The target is a bacterial 4Fe-4S ferredoxin.

Target sequence: MDYEDIKIPRGKVSIIEDRCKGCSFCVEYCPRNVLEMSEYFNKKGYHIPYIKNPGDCVNCNFCEVICPEFAIYIEKLEE

Starting antibody Fv, with VH and VL each numbered sequentially: VH: QVQLVQSGAEVKKPGSSVKVSCKASGGTSNKYLIHWVRQAPGQGLEWIGRIIPVLGITNYNQKFKGRATITADKSTSTAYMELSSLRSEDTAVYYCARQEIGDPGSIGYWGQGTLVTVSS VL: QIQLTQSPSSLSASVGDRVTITCSASSSAYNLYWYQQKPGKAPKAWIYYASNLQSGVPSRFSGSGSGTDYTLTISSLQPEDFATYYCQQDYDRTVTFGGGTKVEIK

The predicted pose of the binder on its target:
């Protein structure tokens, strides 16, 4: 049995709440389901994402790339 | 298996424009990006830009901003890169390349390349 | 914008040699990828996330590194390994390739 299934996060996702306009692209296209849309509204009245499964992040940075509002970014976690 | 087939070689005059096409076949997912990368004779790889076809979102190398336009037609599974105001230093092989979103996440499928020659 | 500096730009080696090429990145925030390119051909994805071999890549290849300094190593060079190798990162919506390292037969 390989230990490749052990979930060690490789990236930390951060959300800049008041830039987000609730398009949900980062949630929909995350390959690891790290993110989910919250019930919370930011100051501009948009639902924003939250980090649901931080341990699943592989630091692919796609959520950062796909965000039209520059409201989400990722930091590599190193040992 | 994804295959990318590009339009044929072009010879262009300085000041004109070129539009290179890239048709995909064999893919089953809409979770991918199309990149455009060029290589001048004897030189390294130079990224021009990319598009997320399902959303129409583009990003460009600042060097090409204002001259390069990347588009996609989902109905024909074809991406395009248009480069305007051509100069002799734009002579290069132009590649389209597909990056699957996920793991491994590398740019794994490449077209055969399109030679664009800019000469007077 | 991120800078990727590959070293050396070229090298000459014999079949059986151990070859090491390096890629120095200006930022450690993103994953590092390697590509192999032979003359007249499109690049091929070779190593992803610094150290993982793409499917079909021979086990004599390895990648290592963290932070800003990365290496690609060929433990025993074979005739089919003579090619140019590029590193690549994606930073701030800009993809950057290194300048390439050409591996030539001695």
């Amino acid at each position: 049995m390989d230990y490749e299934d052990i979930k060690i996060p490789r990236g930390k996702v951060s959300i800049i709440e008041d830039r987000c306009k609730g398009c949900s692209f980062c949630v929909e296209y995350c390959p690891r389901n790290v993110l989910e849309m919250s019930e919370y509204f930011n100051k501009k009245g948009y639902h924003i994402p939250y980090i649901k499964n931080p341990g699943d992040c592989v630091n692919c940075n796609f959520c950062e790339v796909i965000c039209p509002e520059f409201a989400i970014y990722i930091e590599k976690l190193e040992e | 298996q994804v295959q990318l087939v590009q339009s044929g070689a072009e010879v262009k005059k300085p000041g004109s424009s070129v539009k290179v096409s890239c048709k995909a076949s064999g893919g089953t997912s809409n979770k991918y990006l199309i990149h455009w990368v060029r290589q001048a004779p004897g030189q390294g790889l130079e990224w021009i830009g990319r598009i997320i076809p399902v959303l129409g979102i583009t990003n460009y190398n600042q060097k090409f901003k204002g001259r390069a336009t990347i588009t996609a037609d989902k109905s024909t599974s074809t991406a395009y890169m248009e480069l305007s105001s051509l100069r002799s230093e734009d002579t290069a092989v132009y590649y389209c390349a597909r990056q699957e979103i996920g793991d491994p996440g590398s740019i794994g499928y490449w077209g055969q390349g399109t030679l664009v020659t800019v000469s007077s | 914008q991120i800078q990727l500096t590959q070293s050396p730009s070229s090298l000459s080696a014999s079949v059986g040699d151990r070859v090491t090429i390096t890629c120095s990145a200006s930022s450690s925030a993103y994953n590092l990828y390697w590509y192999q390119q032979k003359p007249g051909k499109a690049p091929k994805a070779w190593i992803y996330y610094a150290s993982n071999l793409q499917s079909g890549v021979p086990s004599r290849f390895s990648g290592s590194g963290s932070g800003t300094d990365y290496t690609l190593t060929i433990s025993s060079l074979q005739p089919e390994d003579f090619a140019t190798y590029y590193c690549q990162q994606d930073y701030d919506r800009t993809v950057t390739f290194g300048g390439g390292t050409k591996v030539e037969i001695k």

All structures and binding effects described here were computed, and none was measured.

## Candidate 1: VL Ser28

The first candidate put tryptophan in place of VL Ser28, a CDR-L1 residue that grazed target Lys76 and Glu78. Predicted affinity decreased, so the starting design remained the baseline, the best design so far. The tryptophan found no lasting partner, and VL Tyr30 lost its hydrogen bond to target Glu64. The large ring may have disturbed the loop while offering nothing in return.

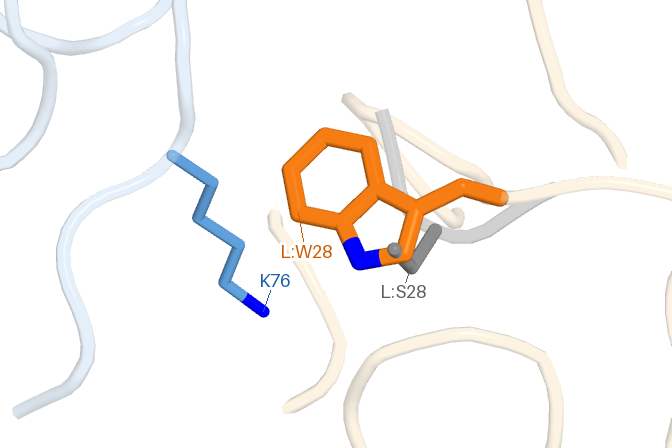
Tryptophan (orange) in place of VL Ser28 (gray) near target Lys76 (blue), with the old binder overlaid on the new pose. These views use one predicted model apiece and draw its polar contacts as dashes; a bond that most other predictions lack is treated as absent in the text.

## Candidate 2: VL Arg93

Valine was tried in place of VL Arg93 in CDR-L3. The arginine had hydrogen-bonded to the target backbone at Glu64 and Cys67 and rested against target Phe70. Computed binding went down. Valine only brushed target Val65, and although VL Asp92 gained a backbone hydrogen bond to target Asn61, it also sat near the like charge of target Glu64. A short, nonpolar side chain probably could not replace arginine's reach and hydrogen bonding.

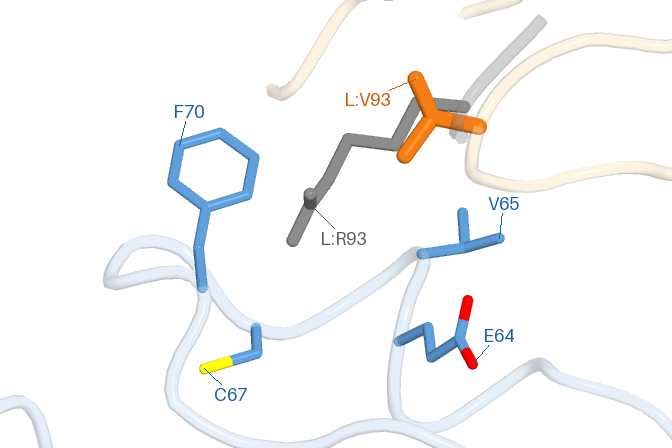
Valine in place of VL Arg93, with target Glu64, Val65, Cys67 and Phe70.

## Candidate 3: VH Leu55

In CDR-H2, tyrosine went in place of VH Leu55, which nestled against target Phe25, Tyr29 and Ile66. The mutation was computed to be strongly unfavorable. The complex could not be modelled reliably, so the new contacts were unknown. A longer, rigid ring may have fitted this hydrophobic patch poorly.

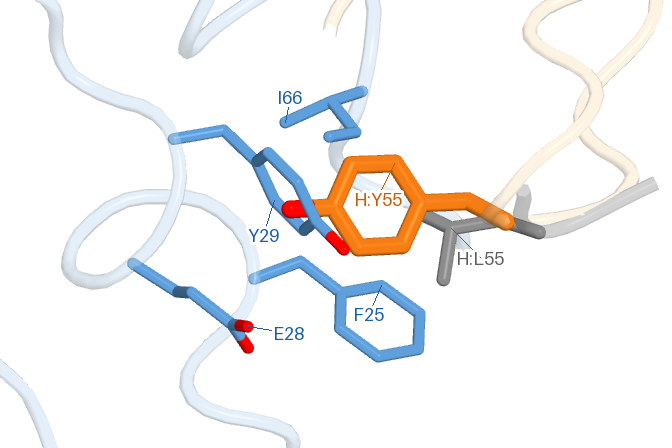
Tyrosine in place of VH Leu55, overlaid on the earlier pose with target Phe25, Glu28, Tyr29 and Ile66.

## Candidate 4: VH Val54 and VL Arg93

This candidate combined isoleucine in place of VH Val54, which touched target Tyr29, with lysine in place of VL Arg93, the partner of target Glu64, Cys67 and Phe70. Predicted affinity decreased. The antibody docked differently, with VH Ile54 on target Val65 and VL Lys93 against target Glu28 and Tyr29, making a backbone hydrogen bond to the former. Both mutations were chemically conservative, and neither could be blamed alone.

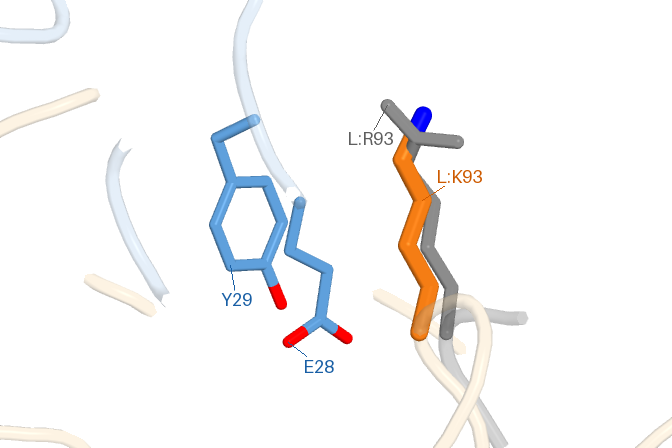
Lysine in place of VL Arg93 beside target Glu28 and Tyr29, with the old binder overlaid on the new pose.

## Candidate 5: VH Gly102

Arginine was put in place of VH Gly102, a CDR-H3 residue in faint contact with target Pro31. Computed binding went down sharply. No dependable pose emerged, leaving no contacts to explain the loss.

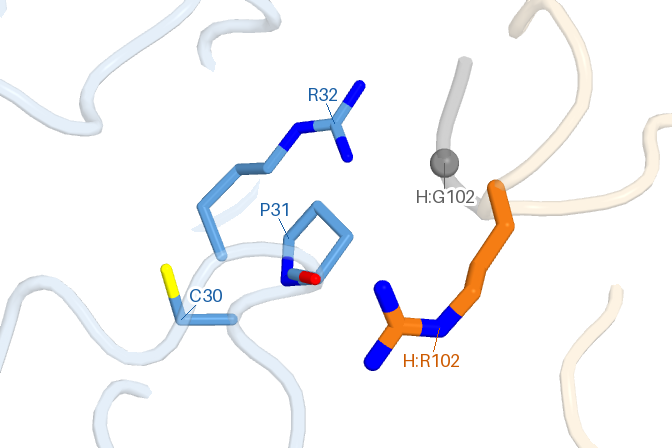
Arginine in place of VH Gly102, overlaid on the earlier pose with target Cys30, Pro31 and Arg32.

## Candidate 6: VL Asn31

Serine went in place of VL Asn31, which hydrogen-bonded from CDR-L1 to the backbone of target Asn59. The mutation was expected to hurt binding. Serine kept that bond and VL Tyr49 gained contact with target Val58, but VH Ile101 came away from target Pro31. The shorter side chain may have preserved the bond at the cost of a poorer fit elsewhere.

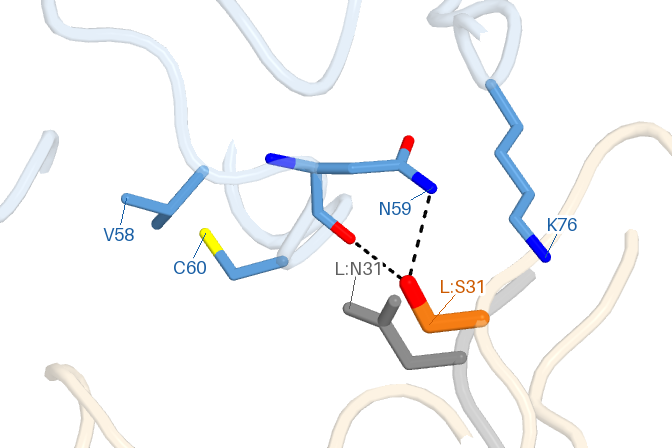
Serine in place of VL Asn31, with target Val58, Asn59, Cys60 and Lys76.

## Candidate 7: VH Leu33

Phenylalanine was tried in place of VH Leu33, a CDR-H1 residue lying against target Phe62. Predicted affinity increased, and this candidate became the baseline. The ring reached both Phe62 and Val65 on the target, probably covering that hydrophobic helix surface more fully than leucine had.

Other contacts adjusted too. VH Ile101 traded target Pro31 for Tyr29, VH Asp103 packed against its salt-bridge partner, target Arg32, and VL Asn31 added a hydrogen bond to the backbone of target Val58. VH Ile57 lost contact with target Ile66.

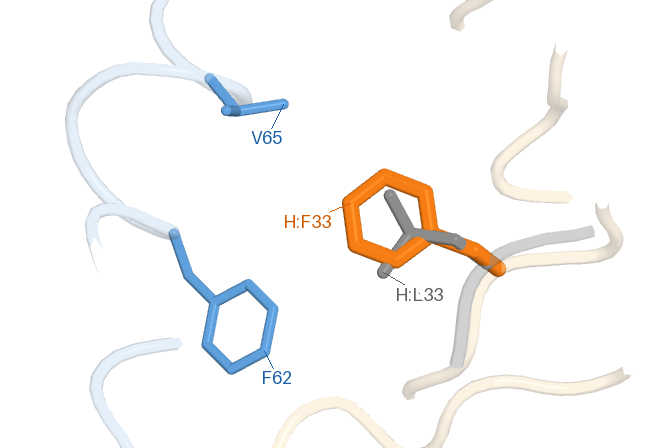
Phenylalanine in place of VH Leu33, with target Phe62 and Val65.

## Candidate 8: VH Asp103 and VL Tyr30

Tryptophan in place of VH Asp103 was paired with glutamine in place of VL Tyr30. The aspartate had formed the salt bridge with target Arg32, while the tyrosine had lain against target Asn61 and Glu64 and hydrogen-bonded to the latter. The pair was computed to be unfavorable. In a shifted pose, the tryptophan met target Ile6, Ile8 and Pro9, and the glutamine made a backbone hydrogen bond to target Lys76. VH Lys31, Gln99 and Ile101 lost contacts with target Glu28, Phe62 and Tyr29, respectively. The new hydrophobic packing apparently did not repay the losses, though the two mutations' effects could not be separated.

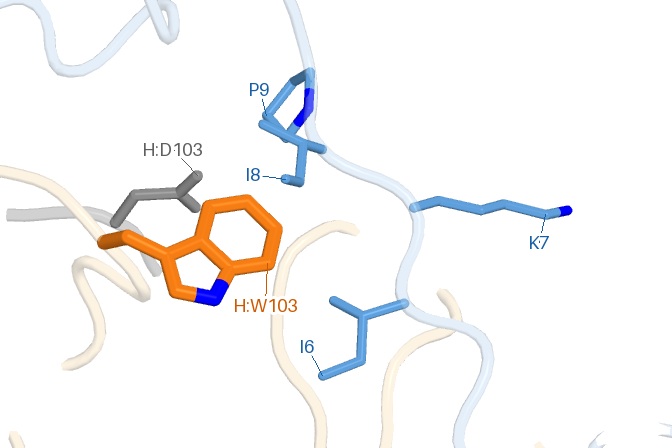
Tryptophan in place of VH Asp103 beside target Ile6, Lys7, Ile8 and Pro9, with the old binder overlaid on the new pose.

## Candidate 9: VL Ser28 and VL Asp90

Asparagine went in place of VL Ser28, which skimmed target Lys76, and lysine in place of VL Asp90, which made a backbone hydrogen bond to target Asn61. Predicted affinity decreased steeply, and the antibody could not be placed with confidence. Reversing a charge in CDR-L3 might have unsettled that loop, but neither mutation was tested alone.

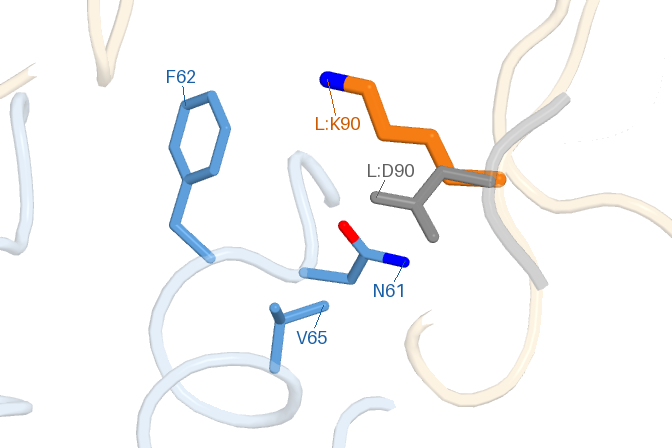
Lysine in place of VL Asp90, overlaid on the earlier pose with target Asn61, Phe62 and Val65.

## Candidate 10: VH Gly105 and VL Ser28

This candidate carried aspartate in place of VH Gly105 and arginine in place of VL Ser28. The old residues had lightly touched target Phe62 and Lys76, respectively. Together the mutations were expected to hurt binding severely, and the pose was uncertain. A carboxylate beside a hydrophobic ring, or a positive charge beside a lysine, could each have contributed.

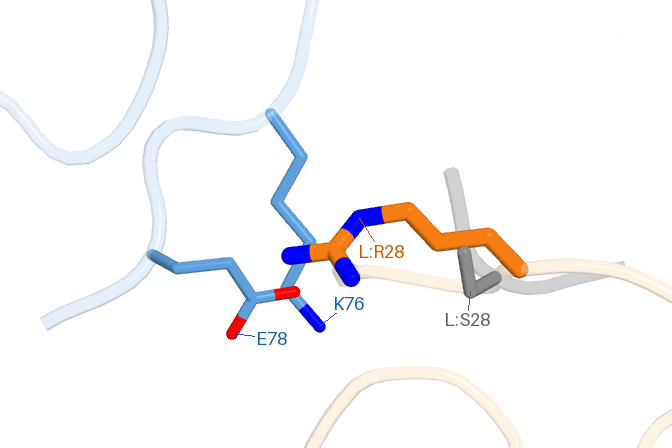
Arginine in place of VL Ser28, overlaid on the earlier pose with target Lys76 and Glu78.

## Candidate 11: VL Ala29

Glycine was put in place of VL Ala29, whose backbone hydrogen-bonded to target Asn59. Computed binding went down. Glycine lost that bond and merely grazed target Lys76, and the backbone bond from VL Asp90 to target Asn61 also disappeared. Removing the methyl group probably loosened CDR-L1, suggesting that a side chain can matter even when the backbone makes the contact.

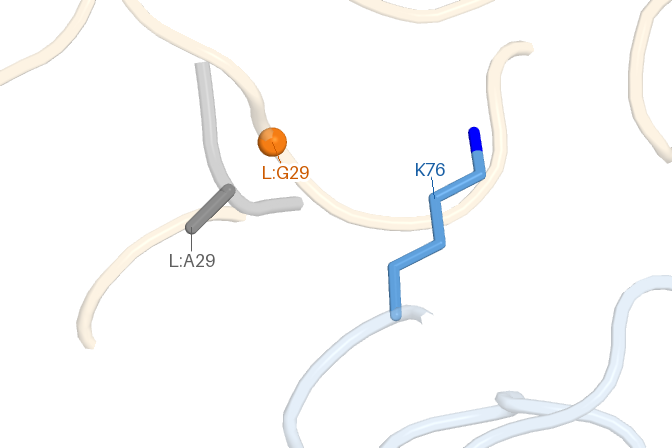
Glycine in place of VL Ala29, with target Lys76.

## Candidate 12: VH Leu55

Tryptophan was tried in place of VH Leu55, which still sat against target Phe25, Tyr29 and Ile66. Predicted affinity decreased. The antibody adopted another pose, with the tryptophan on target Phe62, Val65 and Ile66. Taken with the tyrosine result, this suggested that the original site suited a compact aliphatic side chain better than a large aromatic one.

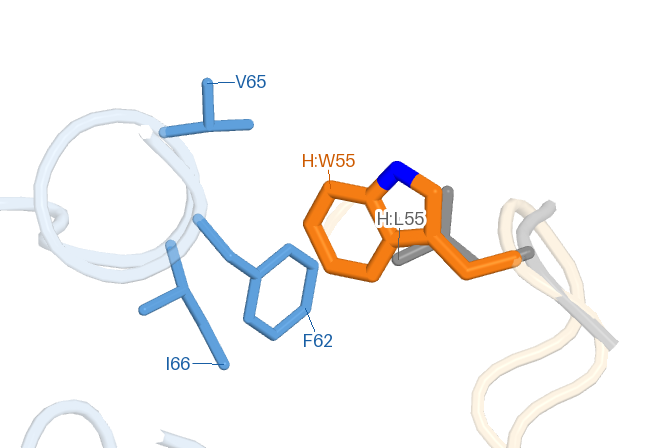
Tryptophan in place of VH Leu55 beside target Phe62, Val65 and Ile66, with the old binder overlaid on the new pose.

## Candidate 13: VH Gly102

Lysine went in place of VH Gly102, then in marginal contact with target Pro31 and Phe62. Computed binding went up, and the lysine joined VH Phe33 in the baseline. It touched the same residues just as lightly, while neighboring VH Asp103 gained packing against target Pro31 and VL Asp92 came near the like charge of target Glu64. The benefit may have been indirect, through the shape of CDR-H3. The contacts did not explain why lysine and arginine fared so differently, although arginine had been tried on a baseline without VH Phe33.

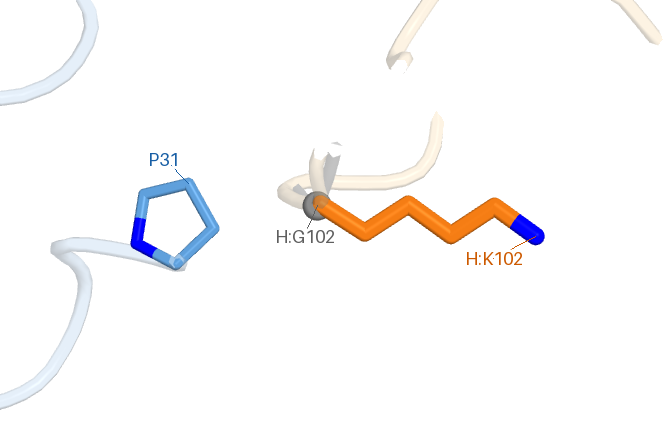
Lysine in place of VH Gly102, with target Pro31.

## Candidate 14: VH Gln99

In CDR-H3, tyrosine was put in place of VH Gln99, which leaned on target Phe62. The mutation was computed to be highly unfavorable, and no trustworthy pose was obtained. With VH Phe33 and Ile101 already around that target residue, there may have been no room for another ring.

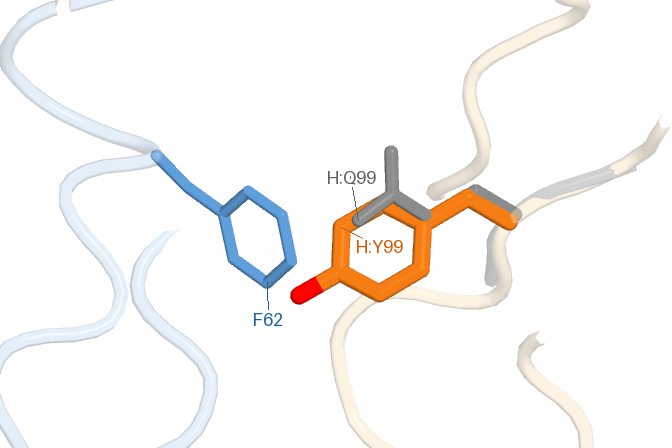
Tyrosine in place of VH Gln99, overlaid on the earlier pose with target Phe62.

## Candidate 15: VH Ile52 and VH Val54

Two CDR-H2 mutations came together: valine in place of VH Ile52, which contacted target Ile66, and threonine in place of VH Val54, which by then only brushed target Tyr29. The pair was expected to help binding, and both entered the baseline. Threonine hydrogen-bonded to target Tyr29, while the new valine lightly touched target Tyr29 and Ile66. VH Phe33 gained packing on target Ile66 as VH Leu55 lost it, and VL Asp92 was no longer close to target Glu64. Threonine offers a hydroxyl in a valine-like shape, which plausibly suited the tyrosine, but the gain could not be assigned to either mutation alone.

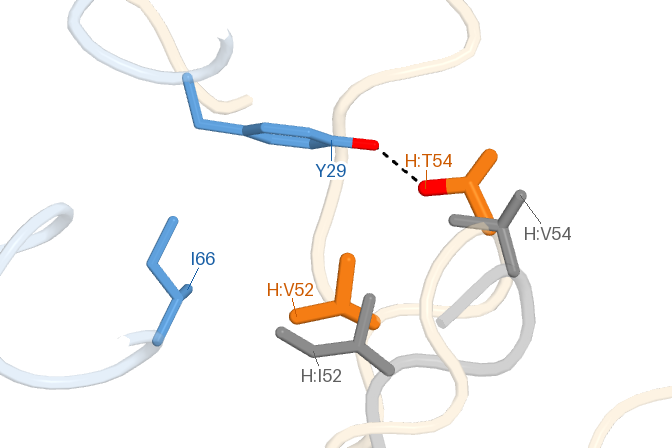
Valine in place of VH Ile52 and threonine in place of VH Val54, with target Tyr29 and Ile66.

## Candidate 16: VL Asn31

Valine was tried in place of VL Asn31. The asparagine had packed against target Pro9 and Asn59, hydrogen-bonding to the Asn59 side chain and to the target backbone at Val58 and Asn59. Predicted affinity decreased. Only the contact with target Pro9 survived, most likely because valine's side chain cannot form hydrogen bonds.

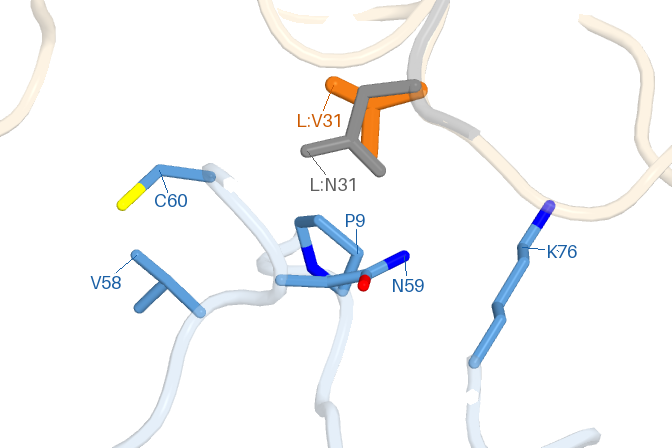
Valine in place of VL Asn31, with target Pro9, Val58, Asn59, Cys60 and Lys76.

## Candidate 17: VH Phe33

Tyrosine went in place of VH Phe33, which spanned target Phe62, Val65 and Ile66. Computed binding went down. Tyrosine kept the first two contacts but ceded target Ile66 to VH Leu55, and VH Gln99 lost contact with target Phe62. The added hydroxyl was probably hard to accommodate in these nonpolar surroundings.

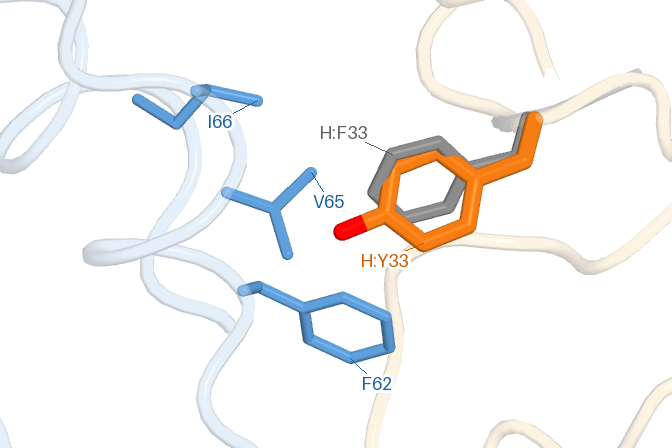
Tyrosine in place of VH Phe33, with target Phe62, Val65 and Ile66.

## Candidate 18: VH Gln99 and VL Leu53

Aspartate in place of VH Gln99, which rested on target Phe62, was combined with tyrosine in place of VL Leu53, a CDR-L2 residue just within reach of target Glu4. Predicted affinity decreased greatly, and the binding mode was left unresolved. Burying a charge beside target Phe62 may have been costly, though the tyrosine could also have contributed.

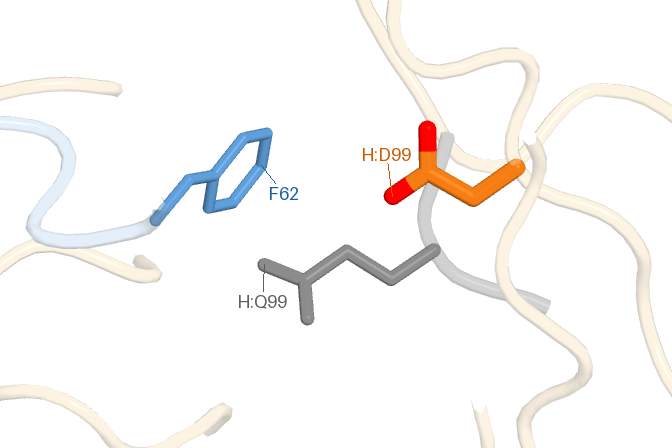
Aspartate in place of VH Gln99, with target Phe62.

## The resulting design

Candidate 15 was the best overall, with a confidently modelled interface and predicted binding far above that of the start. It carried phenylalanine in place of VH Leu33, valine in place of VH Ile52, threonine in place of VH Val54 and lysine in place of VH Gly102.

Final sequence: VH: QVQLVQSGAEVKKPGSSVKVSCKASGGTSNKYFIHWVRQAPGQGLEWIGRIVPTLGITNYNQKFKGRATITADKSTSTAYMELSSLRSEDTAVYYCARQEIKDPGSIGYWGQGTLVTVSS VL: QIQLTQSPSSLSASVGDRVTITCSASSSAYNLYWYQQKPGKAPKAWIYYASNLQSGVPSRFSGSGSGTDYTLTISSLQPEDFATYYCQQDYDRTVTFGGGTKVEIK

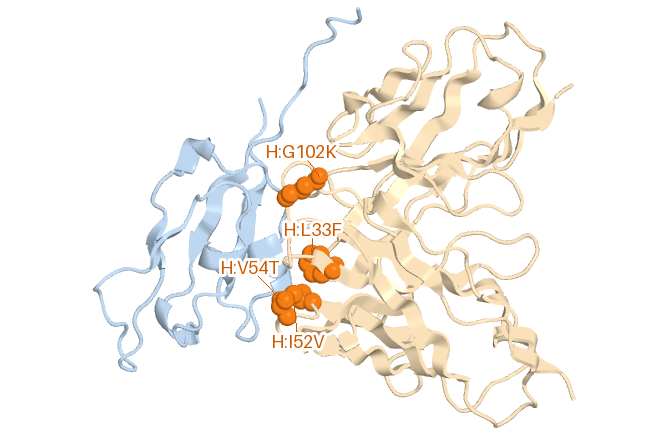
The final complex, with the target pale blue, the binder pale orange and the side chains that differ from the start as orange spheres.

## What the predictions favored

In VH, the predictions favored closely fitted, mostly hydrophobic cover for the target's helices. VH Phe33 lay across target Phe62, Val65 and Ile66, supported by VH Arg50, Gln99 and Ile101, while aliphatic VH Leu55 and Ile57 covered target Phe25. Compact side chains at VH 52 and 54 were favored as a pair, with a hydroxyl directed at target Tyr29. VH Lys31 bonded to the backbone of target Glu28, and acidic VH Asp103 paired with target Arg32. Lysine was favored at VH 102 for reasons that remained unclear.

In VL, they favored preserving hydrogen bonds: VL Ala29 and the amide of VL Asn31 around target Asn59, and the long side chain of VL Arg93 at the backbone of target Glu64. VL Tyr30, Tyr49 and Asn52 added packing against target Asn61, Pro9 and Ile6, respectively.

The predictions argued against large aromatics at VH 55, VH 99 and VL 28, tyrosine at VH 33, glycine at VL 29, and serine or valine at VL 31. Valine at VL 93 and arginine at VH 102 were also disfavored, at least in the starting design. Paired mutations that put a negative charge near target Phe62 or removed the salt bridge to target Arg32 fared poorly too, although those features were never tested alone.